A tyrosine on one of the target's strands, right after a short loop, lay at the center of this site, with glutamates, glutamines and methionines around it. The target was elongation factor P, a bacterial translation factor, from an unclassified Candidatus Omnitrophota organism, and the binder was a helical miniprotein of 65 residues. All structures and outcomes here were computed rather than measured, with each effect judged from a predicted interface.

Target sequence: MIIATDIRVGHVIQLDGKLSKVVTQEIRGTGKFGKTVHCKMRNLEDGNVIEKSFRAEDKVEDVPVRVIKMQYLYREGEQFVFMNMENYEQYTISSKAVGRHEVFLKENETIEVLFGQGKVLSLNFPKLVELTVTSTAPGVKGQQDTTYKEAELENGLKILVPQFIREGEKIRVHTEDLSYYERVTVRSMS

Starting binder: SYDWLERMTPERRRRMIAQLEGKVDENGRRLKQGVREGAPPAEVEKTLSRALAAARIAYAAKRLQ

The two are predicted to dock like this:
């Protein structure tokens, strides 16, 4: 059990018998009646995002977890198989739980996983990844700041990007929600 | 326990045995080098632990073949 103000991004919380990973956390409010803690969380069974608010003094059930490195071995049916490279034990995580993040998996590559309750609970990708745009429409004049367009990235991921993004450009993507973060600016000479 | 070994196909299990035997050799070489070069005791112990884990799993897997 922890107090809601001690919730941090990456914590796993048990709510209504389900495990959720904290994606964002924001403490709001000042003054006499105390603060509220607003969280966006990802349900670890189905990958859906929920939003939850807590009073600052609320107690929540946290689940002990560790970030450990595992090698992705292969997909078997609706399961992804991983191996702990420190003890060579194997674990699985469902394709439903991984969802669209599957595009980041490469066989035999070591990645970080969130481990708890004797199992792999979630994959732990870097916060940002750099990906090249392989296909997108020309930008629409007059909408450079107001609407996004679809782009396909080098790994097959399709996301919304600003109108000024062109084919061949490298962008940074938030891995948690698969959203555009920024264009990568290439500097001339190292 | 290695209950997941029984759920593997014989072919995948055979490939894993070969891989783990390679890891025993690799960690064995690292262990010898670490001792020779005076590596930190914790690092040496970690390398030894990995070699033992690889050997134990390979041994358990061979009994299922």
């Amino acid at each position: 059990m922890i107090i809601a103000t001690d919730i941090r991004v990456g914590h796993v919380i048990q709510l209504d018998g389900k495990l959720s990973k904290v994606v964002t956390q924001e403490i709001r409010g000042t003054g006499k009646f105390g603060k509220t803690v607003h969280c966006k969380m990802r349900n670890l069974e189905d990958g859906n995002v929920i939003e939850k608010s807590f009073r600052a003094e609320d107690k929540v059930e946290d689940v002990p977890v560790r970030v450990i490195k595992m090698q992705y071995l292969y997909r078997e049916g609706e399961q992804f198989v991983f191996m702990n490279m420190e003890n060579y034990e194997q674990y699985t995580i469902s394709s439903k739980a991984v969802g669209r993040h599957e595009v980041f998996l490469k066989e035999n590559e070591t990645i970080e996983v969130l481990f708890g309750q004797g199992k792999v609970l979630s994959l732990n990708f870097p916060k940002l990844v750099e990906l090249t745009v392989t296909s997108t429409a020309p930008g629409v004049k007059g909408q450079q700041d107001t609407t996004y367009k679809e782009a396909e990235l080098e790994n097959g991921l399709k996301i919304l990007v600003p109108q000024f993004i062109r084919e061949g450009e490298k962008i940074r993507v938030h891995t948690e929600d698969l959203s555009y973060y920024e264009r990568v600016t290439v500097r001339s000479m190292s | 326990s290695y209950d997941w070994l029984e759920r593997m196909t014989p072919e995948r299990r055979r490939r894993m045995i070969a891989q783990l035997e390679g890891k025993v050799d690799e960690n064995g070489r690292r262990l010898k080098q670490g001792v020779r070069e005076g590596a930190p005791p914790a690092e040496v112990e970690k390398t030894l632990s990995r070699a033992l884990a690889a050997a134990r799993i390979a041994y358990a897997a061979k009994r299922l073949q």

That tyrosine, Tyr88, started out against the binder's Leu20, Lys23 and Asn27 (helix 2) and Ala54 and Ile57 (helix 3). The binder's Arg50 and Ala53 met the target's loop at Glu86 and Asn87, while its Tyr2, Trp4 and Arg12 covered the target's Glu89, Gln90 and Tyr74. Every replacement below is in the binder, and each variant was built on and compared with the best design so far.

From what the model said, Arg12→Gln + Arg50→Gln + Leu64→Met likely diminished binding. Arg12 had rested on the target's Tyr74 and Arg50 had formed a salt bridge with its Glu86, while Leu64 had no lasting contact. Neutral glutamine cannot keep a salt bridge, but the variant could not be placed reliably, and the blame could not be divided.

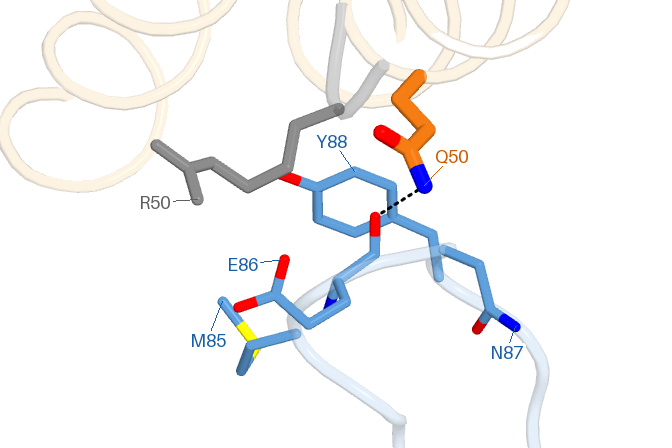
Arg50→Gln near the target's Glu86 and Tyr88, with the old side chain gray, the new one orange and target residues blue. Only one of the repeated predictions is pictured each time, with dashes for its possible hydrogen bonds; the description keeps to bonds found in a majority of the models.

The short version for Lys46→Ser was likely worse binding. Lys46, on helix 3, had only grazed the target's Glu86, and the variant's position was uncertain. Losing a positive charge near that acid may have mattered, though so faint a contact explains little.

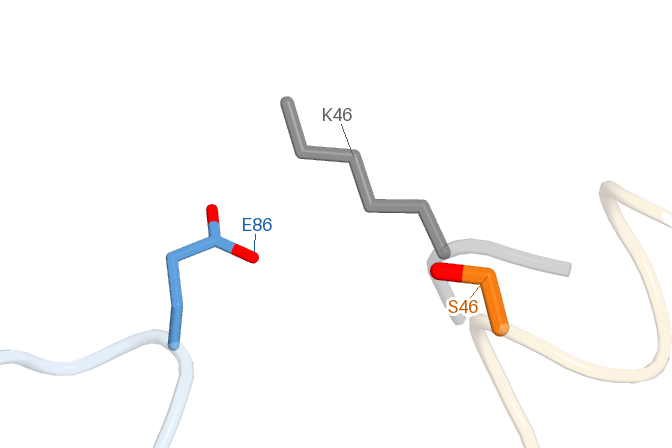
Lys46→Ser beside the target's Glu86.

With Trp4→Phe + Arg12→Glu + Lys23→Leu, predicted binding deteriorated. This shrank the ring lying on the target's Glu89 and Gln90, reversed the charge by Tyr74 and shortened the side chain against Tyr88. No dependable complex emerged to show which mattered.

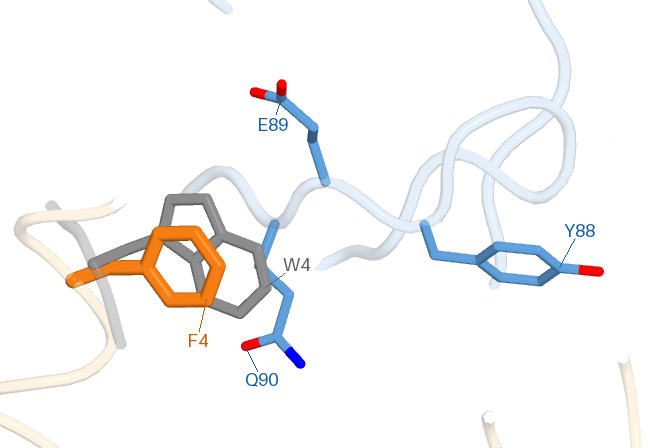
Trp4→Phe near the target's Tyr88, Glu89 and Gln90, with the variant overlaid on the earlier design's pose.

The Trp4→Thr variant was predicted to bind less tightly than the best design so far. Its placement was unclear, but a small threonine probably could not cover the target's Glu89 and Gln90 as the broad indole on helix 1 had.

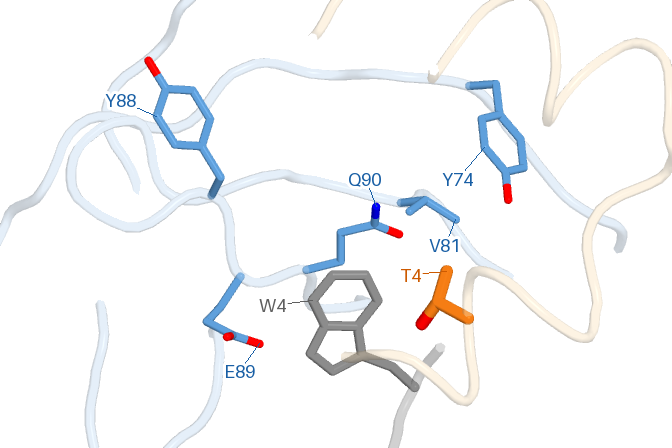
Trp4→Thr with the target's Tyr74, Glu89 and Gln90.

Ala54→Val probably made a worse binder, going by the prediction. The alanine had sat directly against the target's Tyr88, and the model could not settle on an arrangement with valine. I would suspect too little room for a branched side chain.

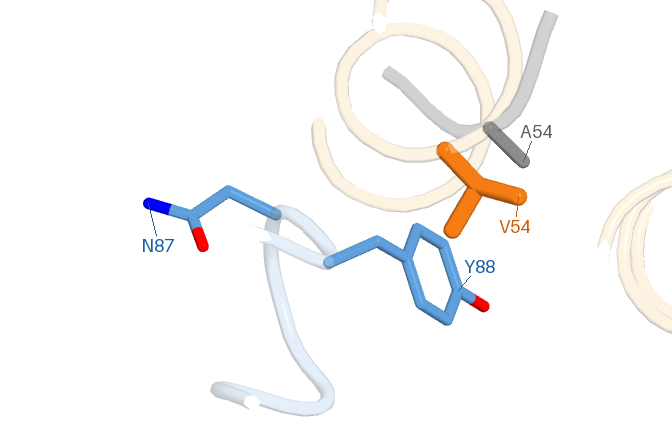
Ala54→Val beside the target's Asn87 and Tyr88, with the variant superimposed on the earlier design's pose.

For the Asn27→Gly variant, the computed strength of binding stayed about the same. The hydrogen bond from Asn27 to the target's Tyr88 disappeared, while the binder's Arg50 came to lean on that ring. Either the bond was worth little or the new contact compensated. Asn27 was retained.

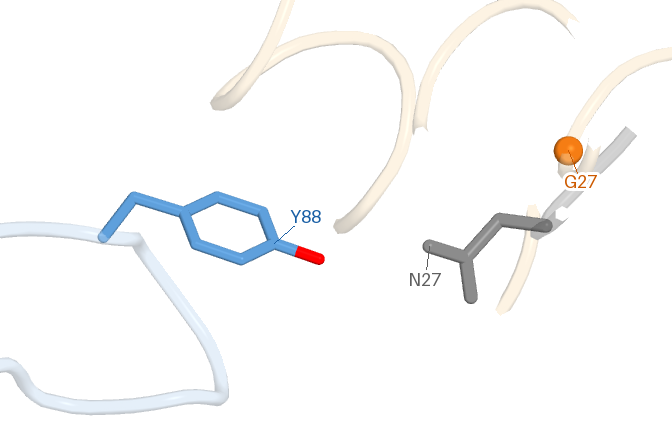
Asn27→Gly next to the target's Tyr88.

According to the model, Arg12→Glu + Arg50→Tyr + Ala53→Leu likely weakened binding. It put an acid by the target's Tyr74, removed the charge paired with Glu86 and added bulk against Asn87. With no trustworthy structure, any of these could have been responsible, and the starting design remained the best so far.

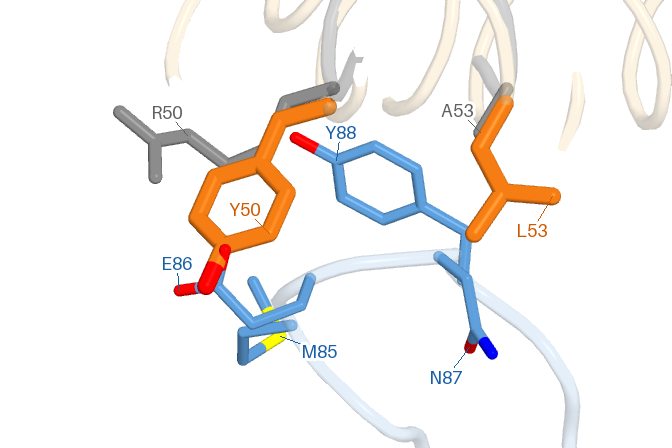
Arg50→Tyr + Ala53→Leu near the target's Glu86, Asn87 and Tyr88, with the variant overlaid on the earlier design's pose.

For Met16→Tyr + Lys23→Tyr + Leu52→Ile, the short answer was likely better binding. Met16 had only brushed the target's Gln90, whereas Tyr16 lay against it and hydrogen-bonded to the backbone of Tyr88. Tyr23 kept the lysine's contact with Tyr88 and extended to the target's Met83 and Met85, whose flexible, sulfur-bearing side chains generally suit aromatic rings. Position 52 made no steady contact before or after. The tyrosines looked like the explanation, although this variant could not apportion credit. All three replacements were carried forward.

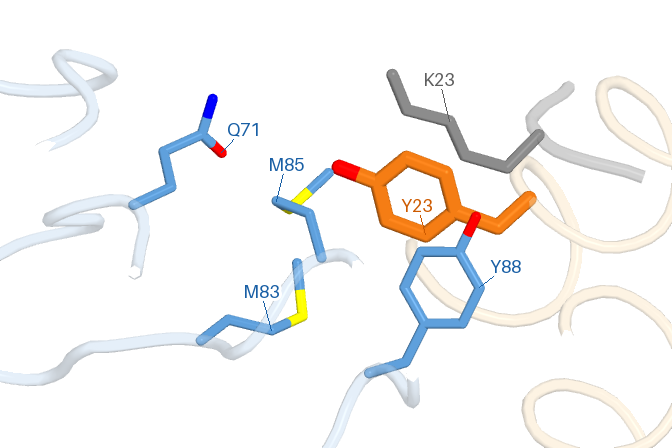
Lys23→Tyr among the target's Gln71, Met83, Met85 and Tyr88.

With Gln19→Leu, predicted binding improved greatly. The glutamine had hardly reached the target's Gln90, but leucine settled against its Met83, a natural partner for a nonpolar side chain. The binder's Tyr23 also gained a hydrogen bond to the target's Gln71, and Tyr2 picked up the Glu89 contact seen at the start. That suggests leucine helped seat the binder as well as adding hydrophobic contact. This became the best design so far.

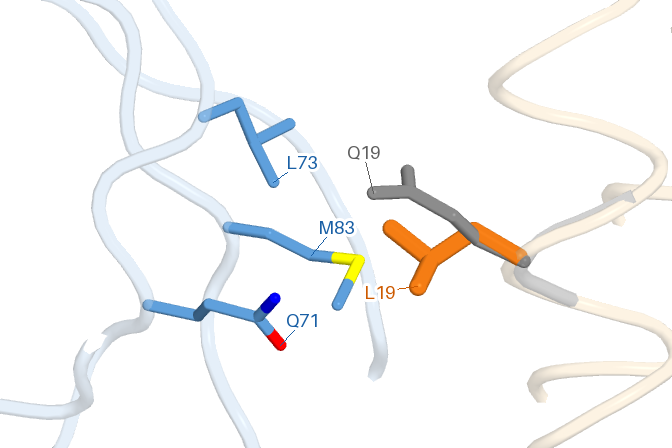
Gln19→Leu near the target's Gln71, Leu73 and Met83, with the old binder overlaid on the new pose.

Ala54→Val, tried on this newer design, gave a complex predicted to be less tight. Valine still touched the target's Tyr88, but the binder's Leu20 lost that ring and Leu19 lost Met83, while Tyr16 picked up the target's Leu73. The added bulk on helix 3 apparently disturbed how helix 2 sat.

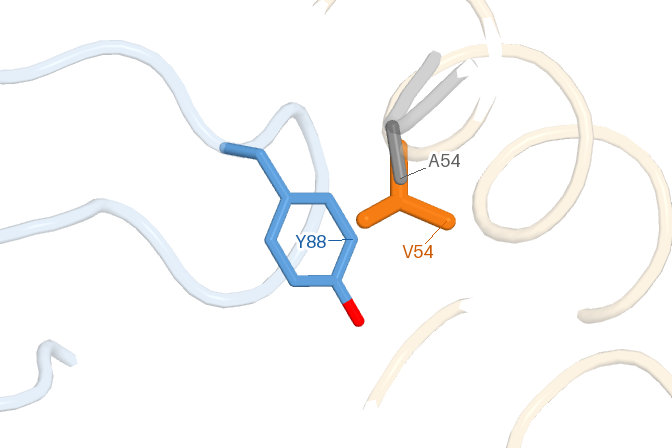
Ala54→Val against the target's Tyr88.

The prediction marked Leu19→Glu + Arg50→Lys + Ile57→Trp as probably a worse binder. Glu19 left the target's Met83 and only skimmed Leu73 and Gln90. Lys50 stayed against Glu86 and Tyr88 but lacked the salt bridge. Trp57 kept isoleucine's contacts with Tyr88 and Glu89 and added a hydrogen bond to the backbone of Asn87.

Elsewhere, the binder's Thr9 bonded to the target's Glu76 and its Arg12 engaged Val81 and Gln90, while Tyr2 lost Glu89 and Tyr23 lost its bond to Gln71. The new contacts seemingly did not cover the losses, but tryptophan could not be judged separately.

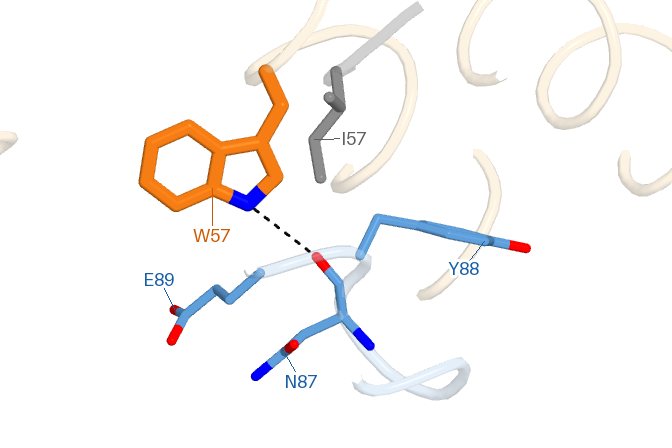
Ile57→Trp beside the target's Asn87, Tyr88 and Glu89.

For the Ala54→Met variant, the expected strength of binding shrank sharply, and no reliable placement was found. Methionine is flexible but much longer than alanine, so this agreed with both valine variants in suggesting a tight space against the target's Tyr88.

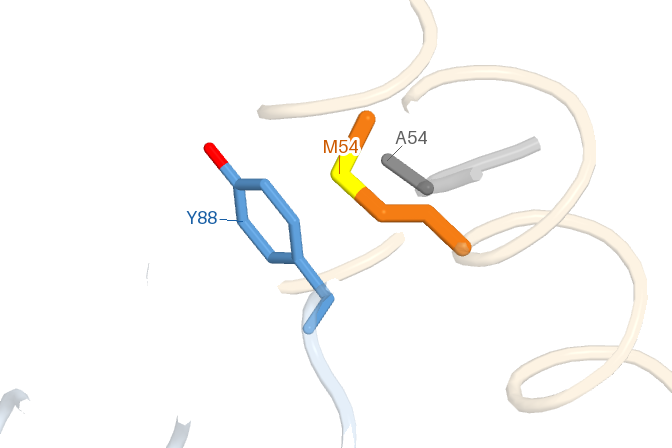
Ala54→Met next to the target's Tyr88.

From the model's output, Tyr16→Lys likely diminished binding a great deal. Lysine hydrogen-bonded to the target's Gln90 but gave up the ring's packing there and the bond to the Tyr88 backbone. The binder's Trp4 gained a hydrogen bond to Glu89, while Ile57 lost touch with that residue. Evidently a flexible polar chain was a poor substitute for a rigid ring holding a hydroxyl in place.

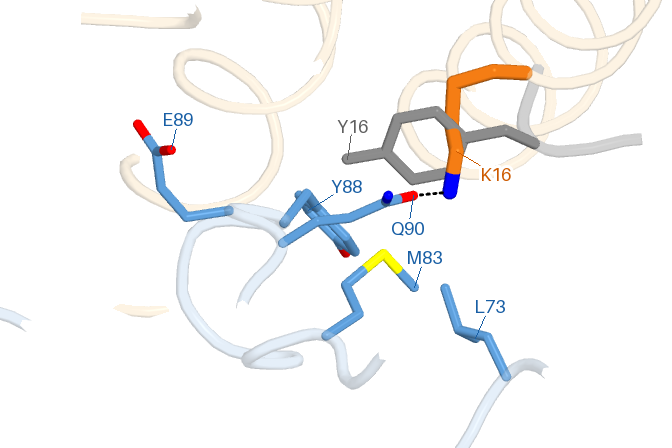
Tyr16→Lys among the target's Met83, Tyr88, Glu89 and Gln90.

In short, Asn27→Trp + Arg50→Tyr + Ala53→Leu likely meant far worse binding. It removed the hydrogen bond to the target's Tyr88 and the salt bridge to Glu86, and enlarged the residue facing Asn87. Crowding and lost charge were both plausible causes, but the modelled complex was too uncertain to distinguish them.

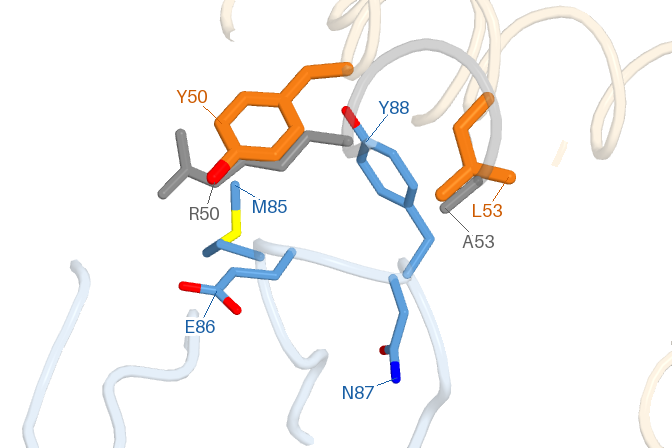
Arg50→Tyr + Ala53→Leu by the target's Met85, Glu86, Asn87 and Tyr88.

With Tyr23→Leu, computed binding deteriorated steeply. Leucine still met the target's Met83 and Tyr88, but lost Met85 and could not hydrogen-bond to Gln71. Being hydrophobic was apparently not enough here without tyrosine's reach or hydroxyl.

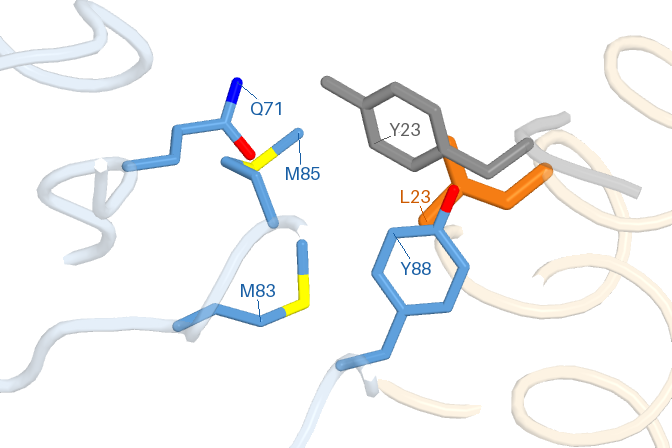
Tyr23→Leu facing the target's Gln71, Met83, Met85 and Tyr88.

The Arg12→Tyr + Tyr16→Arg + Tyr23→Phe variant was predicted to bind far less tightly. It changed the partner of the target's Tyr74, removed the ring on Gln90 and deleted the hydroxyl bonded to Gln71. No credible docking emerged, and with position 16 also changed, this did not establish whether phenylalanine could serve at 23.

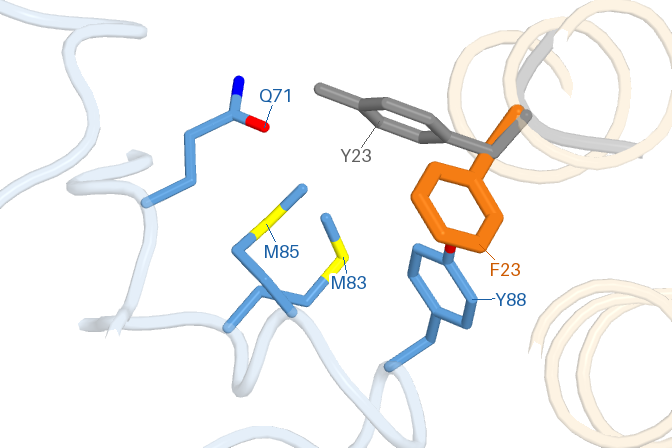
Tyr23→Phe near the target's Gln71, Met83, Met85 and Tyr88, with the variant superimposed on the earlier design's pose.

The best design overall carried Met16→Tyr + Gln19→Leu + Lys23→Tyr + Leu52→Ile. It had a confidently modelled interface and was predicted to bind far better than the start.

Final binder: SYDWLERMTPERRRRYIALLEGYVDENGRRLKQGVREGAPPAEVEKTLSRAIAAARIAYAAKRLQ

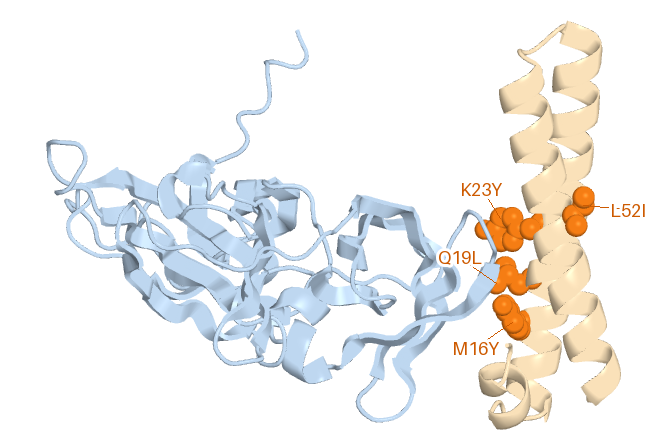
The whole final complex, with the target pale blue, the binder pale orange and the side chains that differ from the start as orange spheres.

The predictions favored a binder that enclosed the target's Tyr88 and covered the neighboring Met83 and Met85. On helix 2, that meant tyrosine at 16 for Gln90 and the Tyr88 backbone, nonpolar leucine at 19 for Met83, and tyrosine at 23 to span the methionines and bond to Gln71. On helix 3, it meant a small alanine at 54, with Leu20 and Ile57 completing the packing around Tyr88. At the edges, they favored keeping the large Trp4 over the target's Glu89 and Gln90, and Lys46 near Glu86.

Arg12, Arg50 and Ala53 also looked worth keeping, though they were only ever replaced in combinations, and Asn27's hydrogen bond seemed dispensable in the starting design. The clearest things to avoid were extra bulk at 54, threonine at 4, serine at 46, and trading the tyrosines for lysine at 16 or leucine at 23.